# Side-chain edits at a modelled nanobody–thioredoxin interface

The starting design was a 116-residue nanobody (VHH) that sat over the active-site region of its target, the small redox protein thioredoxin. All structures and outcomes described here were computed rather than measured, and real binding may differ.

Target sequence: MTKYIKDINDTSFDKDVLKSKLPVLVDFWAGWCVPCKTVSIILDEISKKYINKIKIVKINVDLNKIVPEKFNIRGIPTLILFKNGKNIAQKVGSLTKNELISFIDNNI

Starting nanobody sequence: EVQLVESGGGLVQPGRSLTLSCAASGFTISDYTMGWYRQAPGKQRELVAAIDSTGTVYADSVKGRFTISRDNAKNSIYLQMNSLRPEDTALYYCAAKRYRGLRGYWGQGTQVTVSS

Folding the sequences together gives this model.
């Protein structure tokens, strides 16, 4: 985990995501998920580019059940971009670095 | 009927090696992410290693010592455990999981004890 990406849980989700002043990119992942590792590496690589533009957080779906159920997470990896407490964009499955950058840039 | 049956556990001395096996029936392992988990007394169950068609992941504590592999013809996965330490003592579980649905199958576990 880089210093720009925070692990969150069910109890901190409201504060860290829904009440955030910046848009928040949420990575839903699990340790057994091989393509989730690829997404995590890409997030680490781009995180400096988005300092003060978005907040990037990760939530482990094996350790946290409430938030994934609330947002109907049926597959991983899943990325959701939140803005003003609302899900404004969602991507299920792995993606390339350029696809991730486009996903963020097109929605902020 | 889906079953995952672990075998190969036992008592071994520190520094020795052990191979765990997990035989699956009732489904084809190539369609799943297969993994090994362990639970020591008083601790939470933790991922040890996982494998799918694209690659592998390992817990940091076992990297370089443990190797997961799969044999699709035998519908089985394996865990080669080298340079065993007392802290590797745990009940080891085989699991099958999917990226969609997030439900999985679990075995009953096989005990590994590393002790002088």
């Amino acid at each position: 985990m880089t210093k720009y990406i925070k692990d969150i849980n069910d109890t901190s989700f409201d504060k860290d995501v829904l009440k955030s002043k910046l848009p928040v990119l949420v990575d839903f992942w699990a340790g057994w998920c091989v393509p989730c590792k690829t997404v995590s590496i890409i997030l680490d690589e781009i995180s400096k580019k988005y300092i003060n533009k978005i907040k990037i957080v990760k939530i482990n779906v094996d350790l946290n059940k409430i938030v994934p159920e609330k947002f109907n997470i049926r597959g991983i990896p899943t990325l959701i971009l939140f803005k003003n407490g609302k899900n404004i964009a969602q991507k299920v499955g792995s993606l390339t670095k350029n696809e991730l950058i486009s996903f963020i840039d097109n929605n902020i | 009927e889906v079953q995952l049956v672990e075998s190969g556990g036992g008592l071994v001395q520190p520094g020795r090696s052990l191979t765990l096996s997990c035989a699956a029936s009732g489904f084809t392992i190539s369609d799943y992410t297969m993994g090994w988990y362990r639970q020591a007394p008083g601790k939470q169950r933790e991922l040890v290693a996982a494998i799918d068609s694209t690659g592998t992941v390992y817990a940091d504590s076992v990297k370089g010592r443990f190797t997961i592999s799969r044999d699709n013809a035998k519908n089985s996965i394996y865990l080669q455990m080298n340079s065993l330490r007392p802290e590797d003592t745990a009940l080891y579980y085989c699991a099958a999981k999917r990226y969609r649905g997030l439900r999985g199958y679990w075995g009953q576990g096989t005990q590994v004890t590393v002790s002088s």

Residues were numbered sequentially along each chain, not by an antibody scheme. The starting interface centred on target Trp32, a loop residue surrounded by binder Thr33 (CDR1), Ala50 (CDR2), Lys97 and Leu102 (CDR3), and the framework residues Tyr37 and Leu47. On one side, Asp52 and Val57 of CDR2 rested against target Val34 in the adjoining helix. Val57 also reached target Lys37, which lay near the like charge of binder Lys63.

On the other side, CDR3 residues Tyr99 and Gly101 formed backbone-to-backbone hydrogen bonds with target Ile76 and Arg74, respectively. Binder Lys97 made a salt bridge with target Asp62. Each trial applied one edit to the current lead, initially this design, and was judged against it.

## CDR3 and CDR2 beside the active site

Trial 1 changed Tyr99 to Trp in CDR3, and predicted affinity was about the same. The tyrosine had lain against target Trp32, Cys33 and Pro35, whereas the tryptophan lay along Arg74, Gly75 and Ile76. The backbone hydrogen bonds to target Ile76 and Arg74 disappeared, as did the contact between binder Leu47 and target Trp32. The larger ring seemed to trade one set of interactions for another of similar worth, and the edit was not kept.

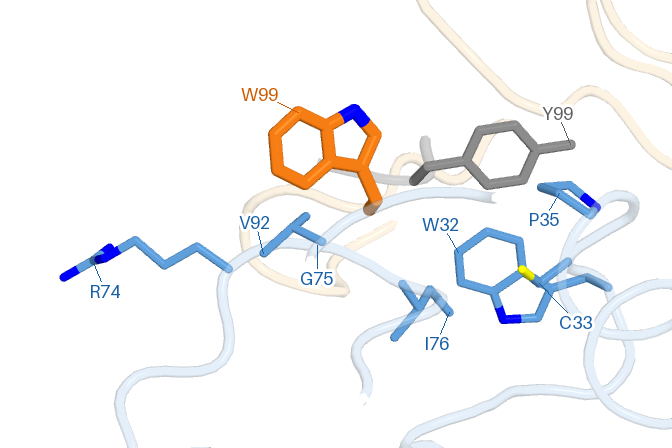
Tyr99 to Trp, with the old side chain in gray, the new one in orange and target residues in blue, including Trp32, Pro35, Arg74 and Ile76. Each close-up shows one of several predicted models, with close polar atoms joined by dashes; the text counts only contacts that most of the models share.

In trial 2, Asp52 to Glu in CDR2 left the ranking essentially unchanged. The longer acid touched target Val34, as aspartate had. Elsewhere, binder Tyr37 gained a hydrogen bond to target Asp62 and binder Leu102 reached target Ile73, while binder Val57 came away from Val34. These shifts brought no net advantage, so Asp52 stayed.

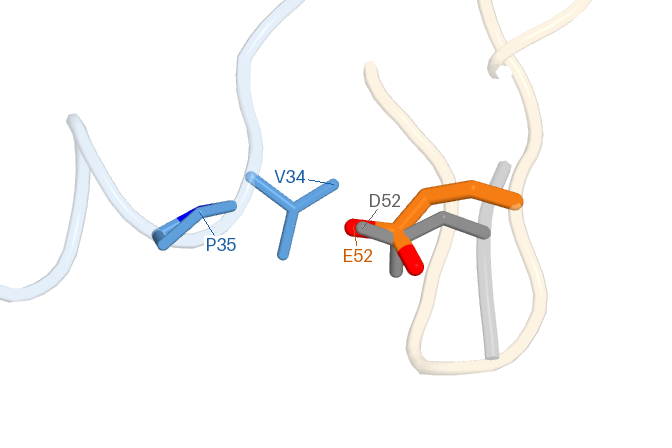
Asp52 to Glu beside target Val34 and Pro35.

Trial 3 changed Asp52 to Trp, and the variant ranked far worse. Aspartate had rested on target Val34, but with tryptophan the complex could not be placed reliably. Since glutamate had been tolerated, the site probably accepted some extra length but not a bulky ring, or else it depended on the negative charge. The starting design remained the current lead.

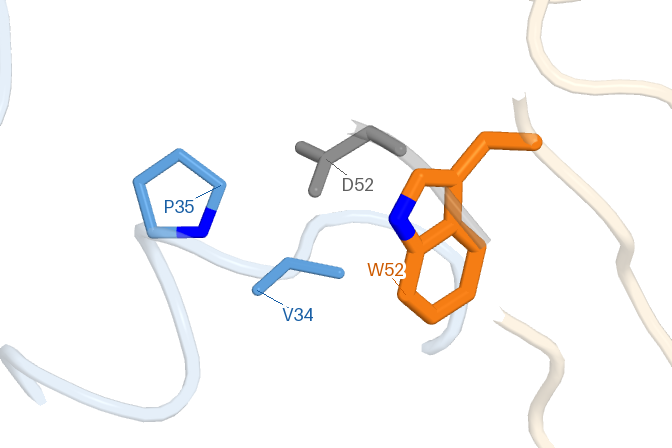
Asp52 to Trp beside target Val34 and Pro35.

## The surroundings of target Trp32

The edit in trial 4, Arg98 to Trp in CDR3, lowered predicted affinity. The arginine had only grazed target Trp32, and the variant gave no dependable binding geometry. Direct contacts did not explain the loss, although an effect on the shape of CDR3 was possible. Arg98 was retained.

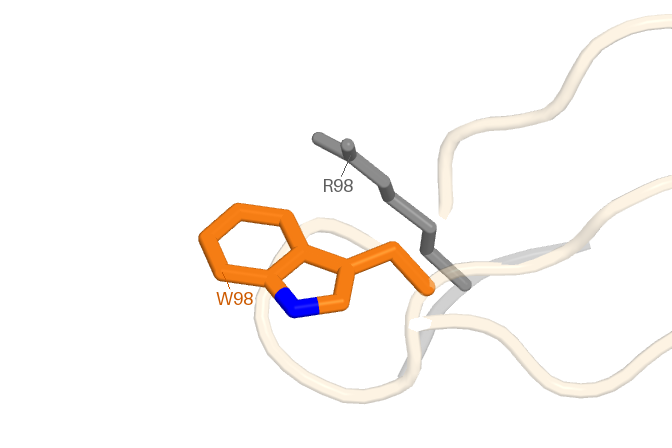
Arg98 to Trp, with no target residue near enough to be drawn.

Trial 5 changed Thr33 to Met in CDR1, and the design underperformed in silico. Threonine had sat directly against target Trp32, while the methionine variant had no well-defined placement. A long, flexible side chain may have been hard to fit where a short polar one met the indole ring. The edit was dropped.

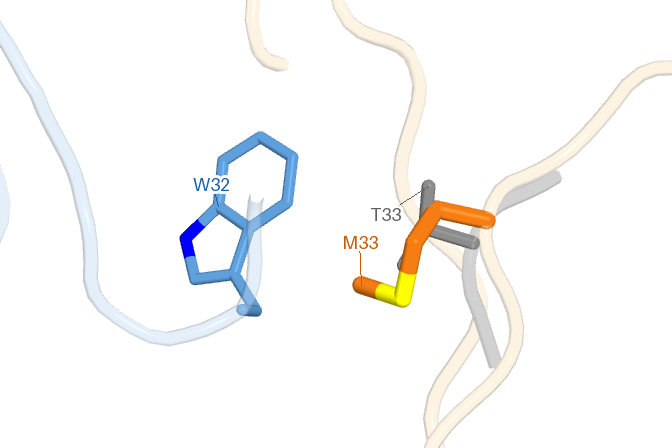
Thr33 to Met next to target Trp32.

In trial 6, Leu102 to Val in CDR3 gave a higher predicted affinity. Leucine had touched target Trp32 and Ile76, but valine made no consistent contact with the target. Binder Tyr99 left Trp32, gained contacts with target Val61 and Ile73, and formed a hydrogen bond to the Ile73 backbone. The salt bridge from binder Lys97 to target Asp62 was lost, along with the contact between binder Leu47 and target Gly31.

The benefit therefore appeared to be indirect. A shorter side chain may have let the tyrosine settle where its ring met hydrophobic residues and a backbone hydrogen bond was within reach. The Val102 design became the current lead.

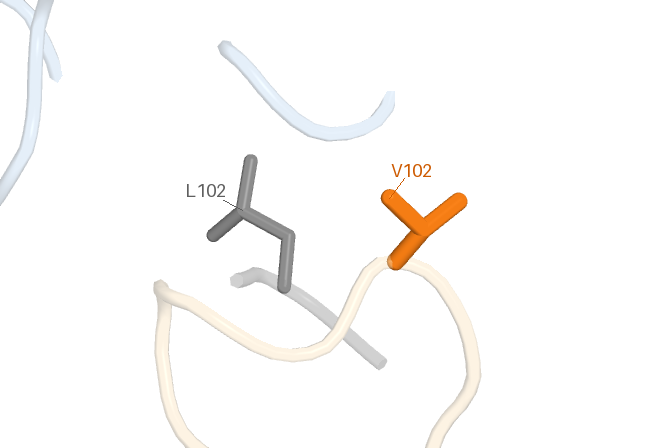
Leu102 to Val, with the old binder laid onto the new pose and no target residue near enough to be drawn.

Trial 7, Ala50 to Met in CDR2, ranked far worse than this lead. The alanine methyl group had touched target Trp32, and no trustworthy arrangement emerged with methionine. There was probably little spare room beside the indole, so that added hydrophobic bulk became an obstruction. Ala50 was kept.

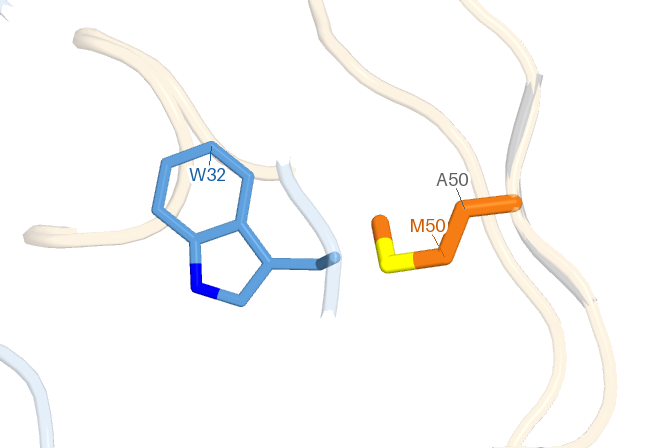
Ala50 to Met near target Trp32, with the variant laid onto the earlier design's pose.

With Lys97 to Arg in CDR3, trial 8 produced a much lower predicted affinity. In the current lead, lysine still lay against target Trp32 despite having lost its salt bridge, whereas the arginine variant could not be positioned with confidence. Both residues are positively charged, which suggested that shape mattered and that the broad guanidinium group fitted less well than the slender lysine chain. The edit was discarded.

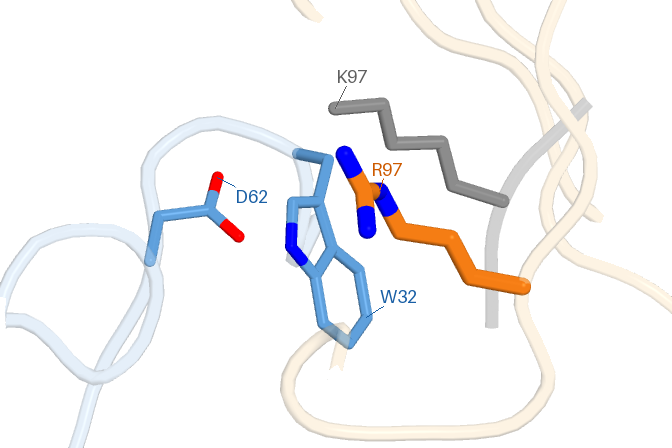
Lys97 to Arg with target Trp32 and Asp62.

## The flanks at target Val34 and Arg74

Trial 9 changed Val57 to Leu in CDR2, and the variant outperformed the current lead in silico. In that lead, valine touched only target Val34, while leucine reached both Val34 and Lys37. Binder Lys63 was no longer close to target Lys37, and binder Ala50 drew back from target Trp32. The longer side chain plausibly covered more of the helix, including the aliphatic part of Lys37, and reduced charge repulsion may also have helped. Leu57 was carried forward with Val102.

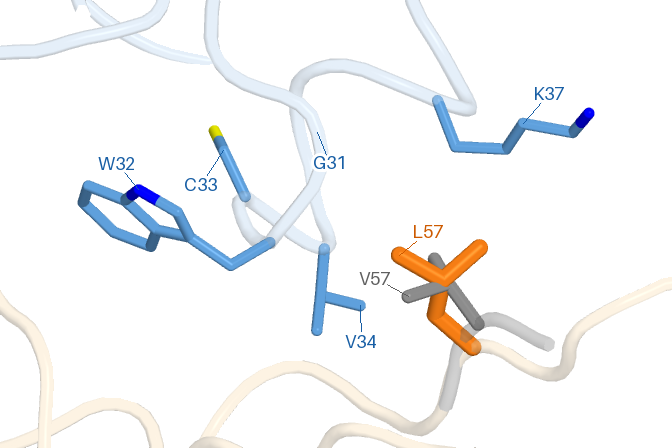
Val57 to Leu with target Gly31, Trp32, Cys33, Val34 and Lys37.

In trial 10, Arg100 to Glu in CDR3 made no appreciable difference to the ranking. The arginine had leaned on target Arg74 despite their like charges. Glutamate removed that repulsion, but formed neither a salt bridge nor any other lasting contact. The electrostatic relief may have been offset by the lost packing, and Arg100 stayed.

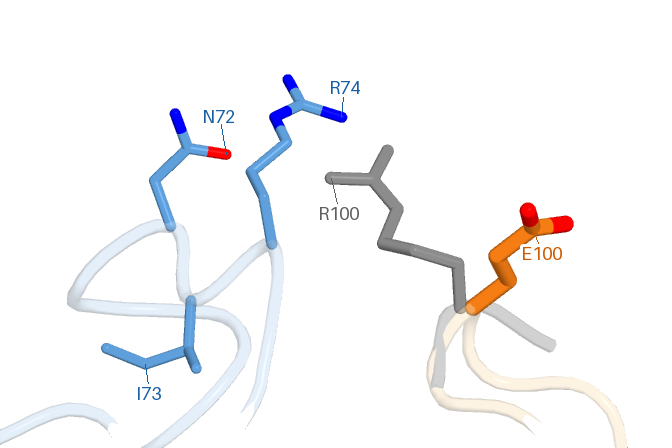
Arg100 to Glu near target Asn72, Ile73 and Arg74.

Trial 11 changed Gly55 to Asn in CDR2, and predicted affinity fell sharply. Glycine had made only glancing contact with target Val34, and the position of the variant on the target was uncertain. Glycine allows close approach and backbone angles that other residues disfavor, either of which could have mattered in this loop. The current lead was unchanged.

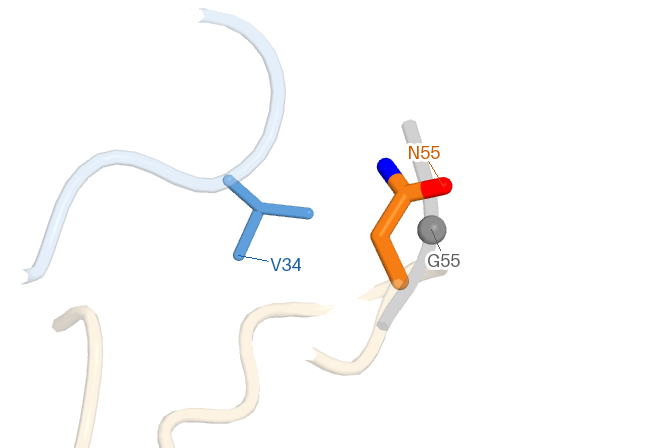
Gly55 to Asn beside target Val34.

## Target Trp32, Val34 and the Ile73–Ile76 loop

In trial 12, Thr33 to Ile in CDR1 ranked far worse. The threonine contact with target Trp32 gave way to a complex with no reliable geometry. Isoleucine retains the branching of threonine but is larger and lacks its hydroxyl, so either size or polarity could have been responsible. The edit was not adopted.

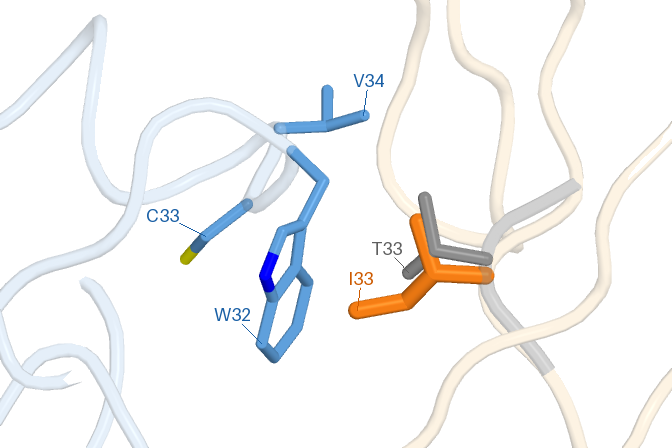
Thr33 to Ile with target Trp32, Cys33 and Val34.

Trial 13 changed Thr33 to Val, which also underperformed by a wide margin in silico. Valine touched target Trp32 just as threonine had, and binder Leu47 gained a contact there too. However, binder Tyr99 moved back onto target Trp32 and Cys33, giving up Val61, Ile73 and the hydrogen bond to the Ile73 backbone. Because valine is nearly the size of threonine, bulk alone was an unlikely explanation. The hydroxyl, absent from methionine, isoleucine and valine alike, may have supported the local structure. Thr33 was retained.

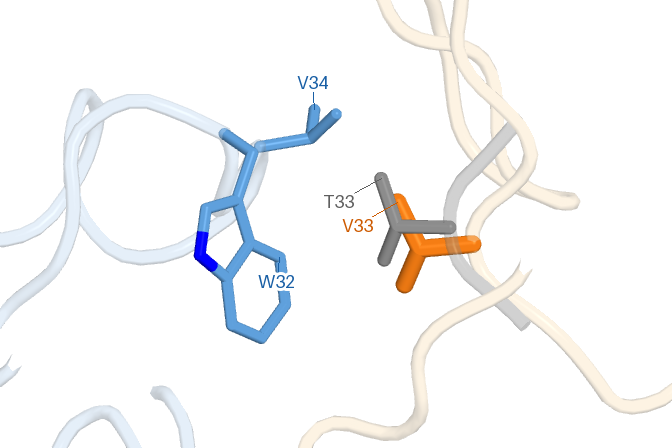
Thr33 to Val with target Trp32 and Val34.

Trial 14 introduced Ala50 to Tyr in CDR2, and predicted affinity was far lower. Alanine by then only brushed target Trp32 and Val34, yet the tyrosine variant found no convincing fit. Together with the methionine result, this suggested that light contact did not signal room for a large side chain. Alanine stayed in place.

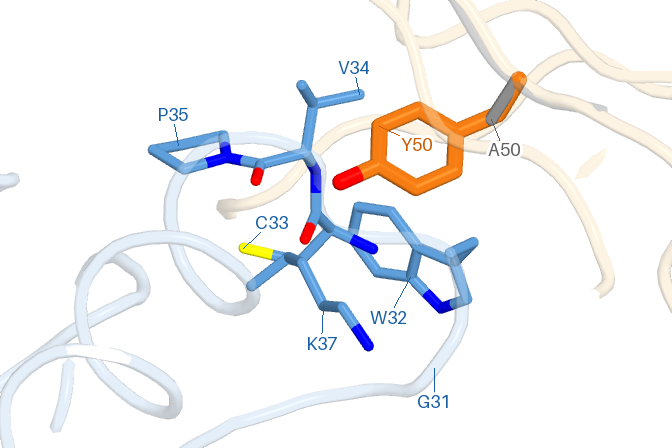
Ala50 to Tyr near target Gly31 through Pro35 and Lys37, with the variant laid onto the earlier design's pose.

Trial 15 repeated Tyr99 to Trp, now alongside Leu57 and Val102, and the variant ranked worse. Like tyrosine, tryptophan contacted target Val61 and Ile73 through Ile76 and hydrogen-bonded to the Ile73 backbone. It added a hydrogen bond to the backbone of target Arg74, while binder Arg100 lost its packing against that residue. The contacts did not clearly account for the decline. An edit that had been neutral in the starting design was unfavorable in this setting, and Tyr99 was kept.

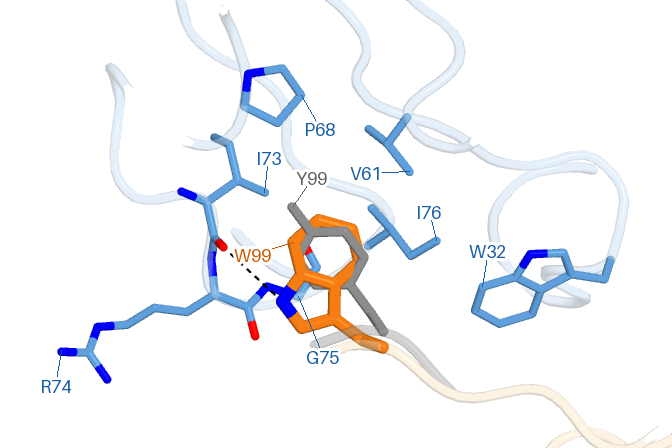
Tyr99 to Trp with target Trp32, Val61, Pro68 and Ile73 through Ile76.

In trial 16, Lys97 to Thr in CDR3 greatly lowered predicted affinity. Both side chains touched target Trp32, so the mere presence of a contact did not explain the difference. Lysine can lay a long aliphatic chain and a positive charge against an indole ring. The arginine and threonine results together suggested that its particular reach and shape suited this site, and it was retained.

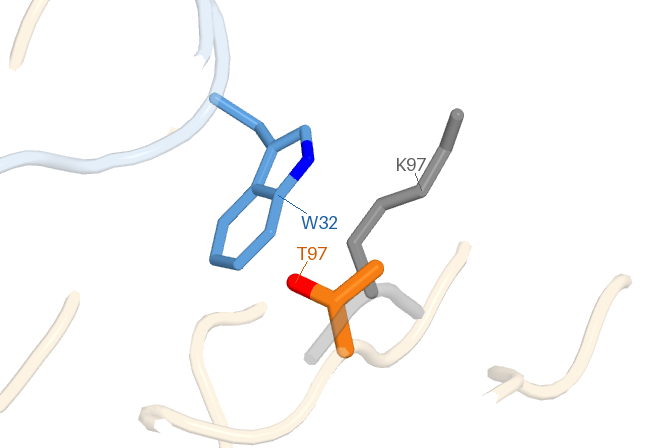
Lys97 to Thr next to target Trp32.

Trial 17 changed Gly55 to Val in CDR2, and the design ranked far below the current lead. Glycine had skimmed target Val34, whereas the valine variant had no credible placement. A polar and a hydrophobic replacement had both fared badly, pointing to a need for the small size or backbone freedom of glycine. The edit was rejected.

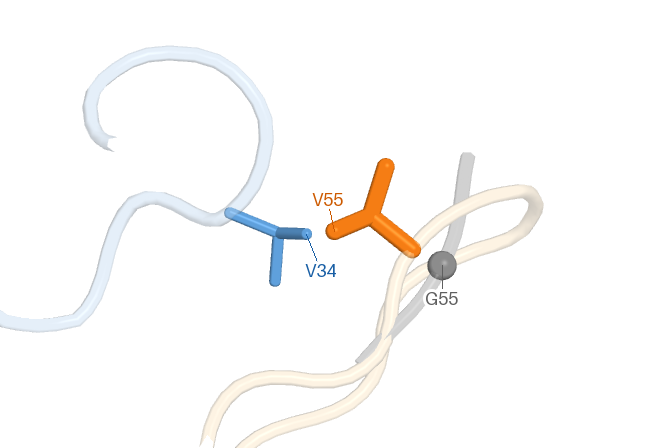
Gly55 to Val near target Val34, with the variant laid onto the earlier design's pose.

## The interface as a whole

The best design overall combined Leu102 to Val with Val57 to Leu. It ranked far better than the starting design, and its interface was predicted with moderate confidence.

Final nanobody sequence: EVQLVESGGGLVQPGRSLTLSCAASGFTISDYTMGWYRQAPGKQRELVAAIDSTGTLYADSVKGRFTISRDNAKNSIYLQMNSLRPEDTALYYCAAKRYRGVRGYWGQGTQVTVSS

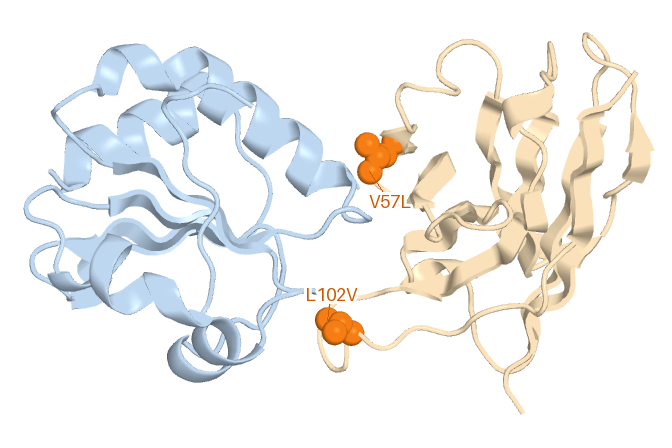
The final complex, with the target in pale blue, the binder in pale orange and the side chains that differ from the start as orange spheres.

The predictions favored a binder that engaged three neighboring parts of thioredoxin. At target Trp32, they preferred a small hydroxyl-bearing threonine at binder position 33 and a long, slender lysine at 97. On the helix carrying target Val34 and Lys37, they favored the hydrophobic reach of leucine at binder position 57 and accepted either acidic residue at 52. At target Val61 and the Ile73–Ile76 loop, they favored tyrosine at binder position 99, which combined aromatic packing with a hydrogen bond to the target backbone, accompanied by the shorter valine at 102. Binder position 100 tolerated either charge.

The changes to avoid, according to the predictions, were large side chains at binder positions 50 and 52, replacement of Gly55, and tryptophan at 98 or, in the improved design, at 99. Even the conservative edits Thr33 to Val and Lys97 to Arg were strongly disfavored, which suggested that the surface around target Trp32 called for a close match of shape and polarity more than for added hydrophobic bulk.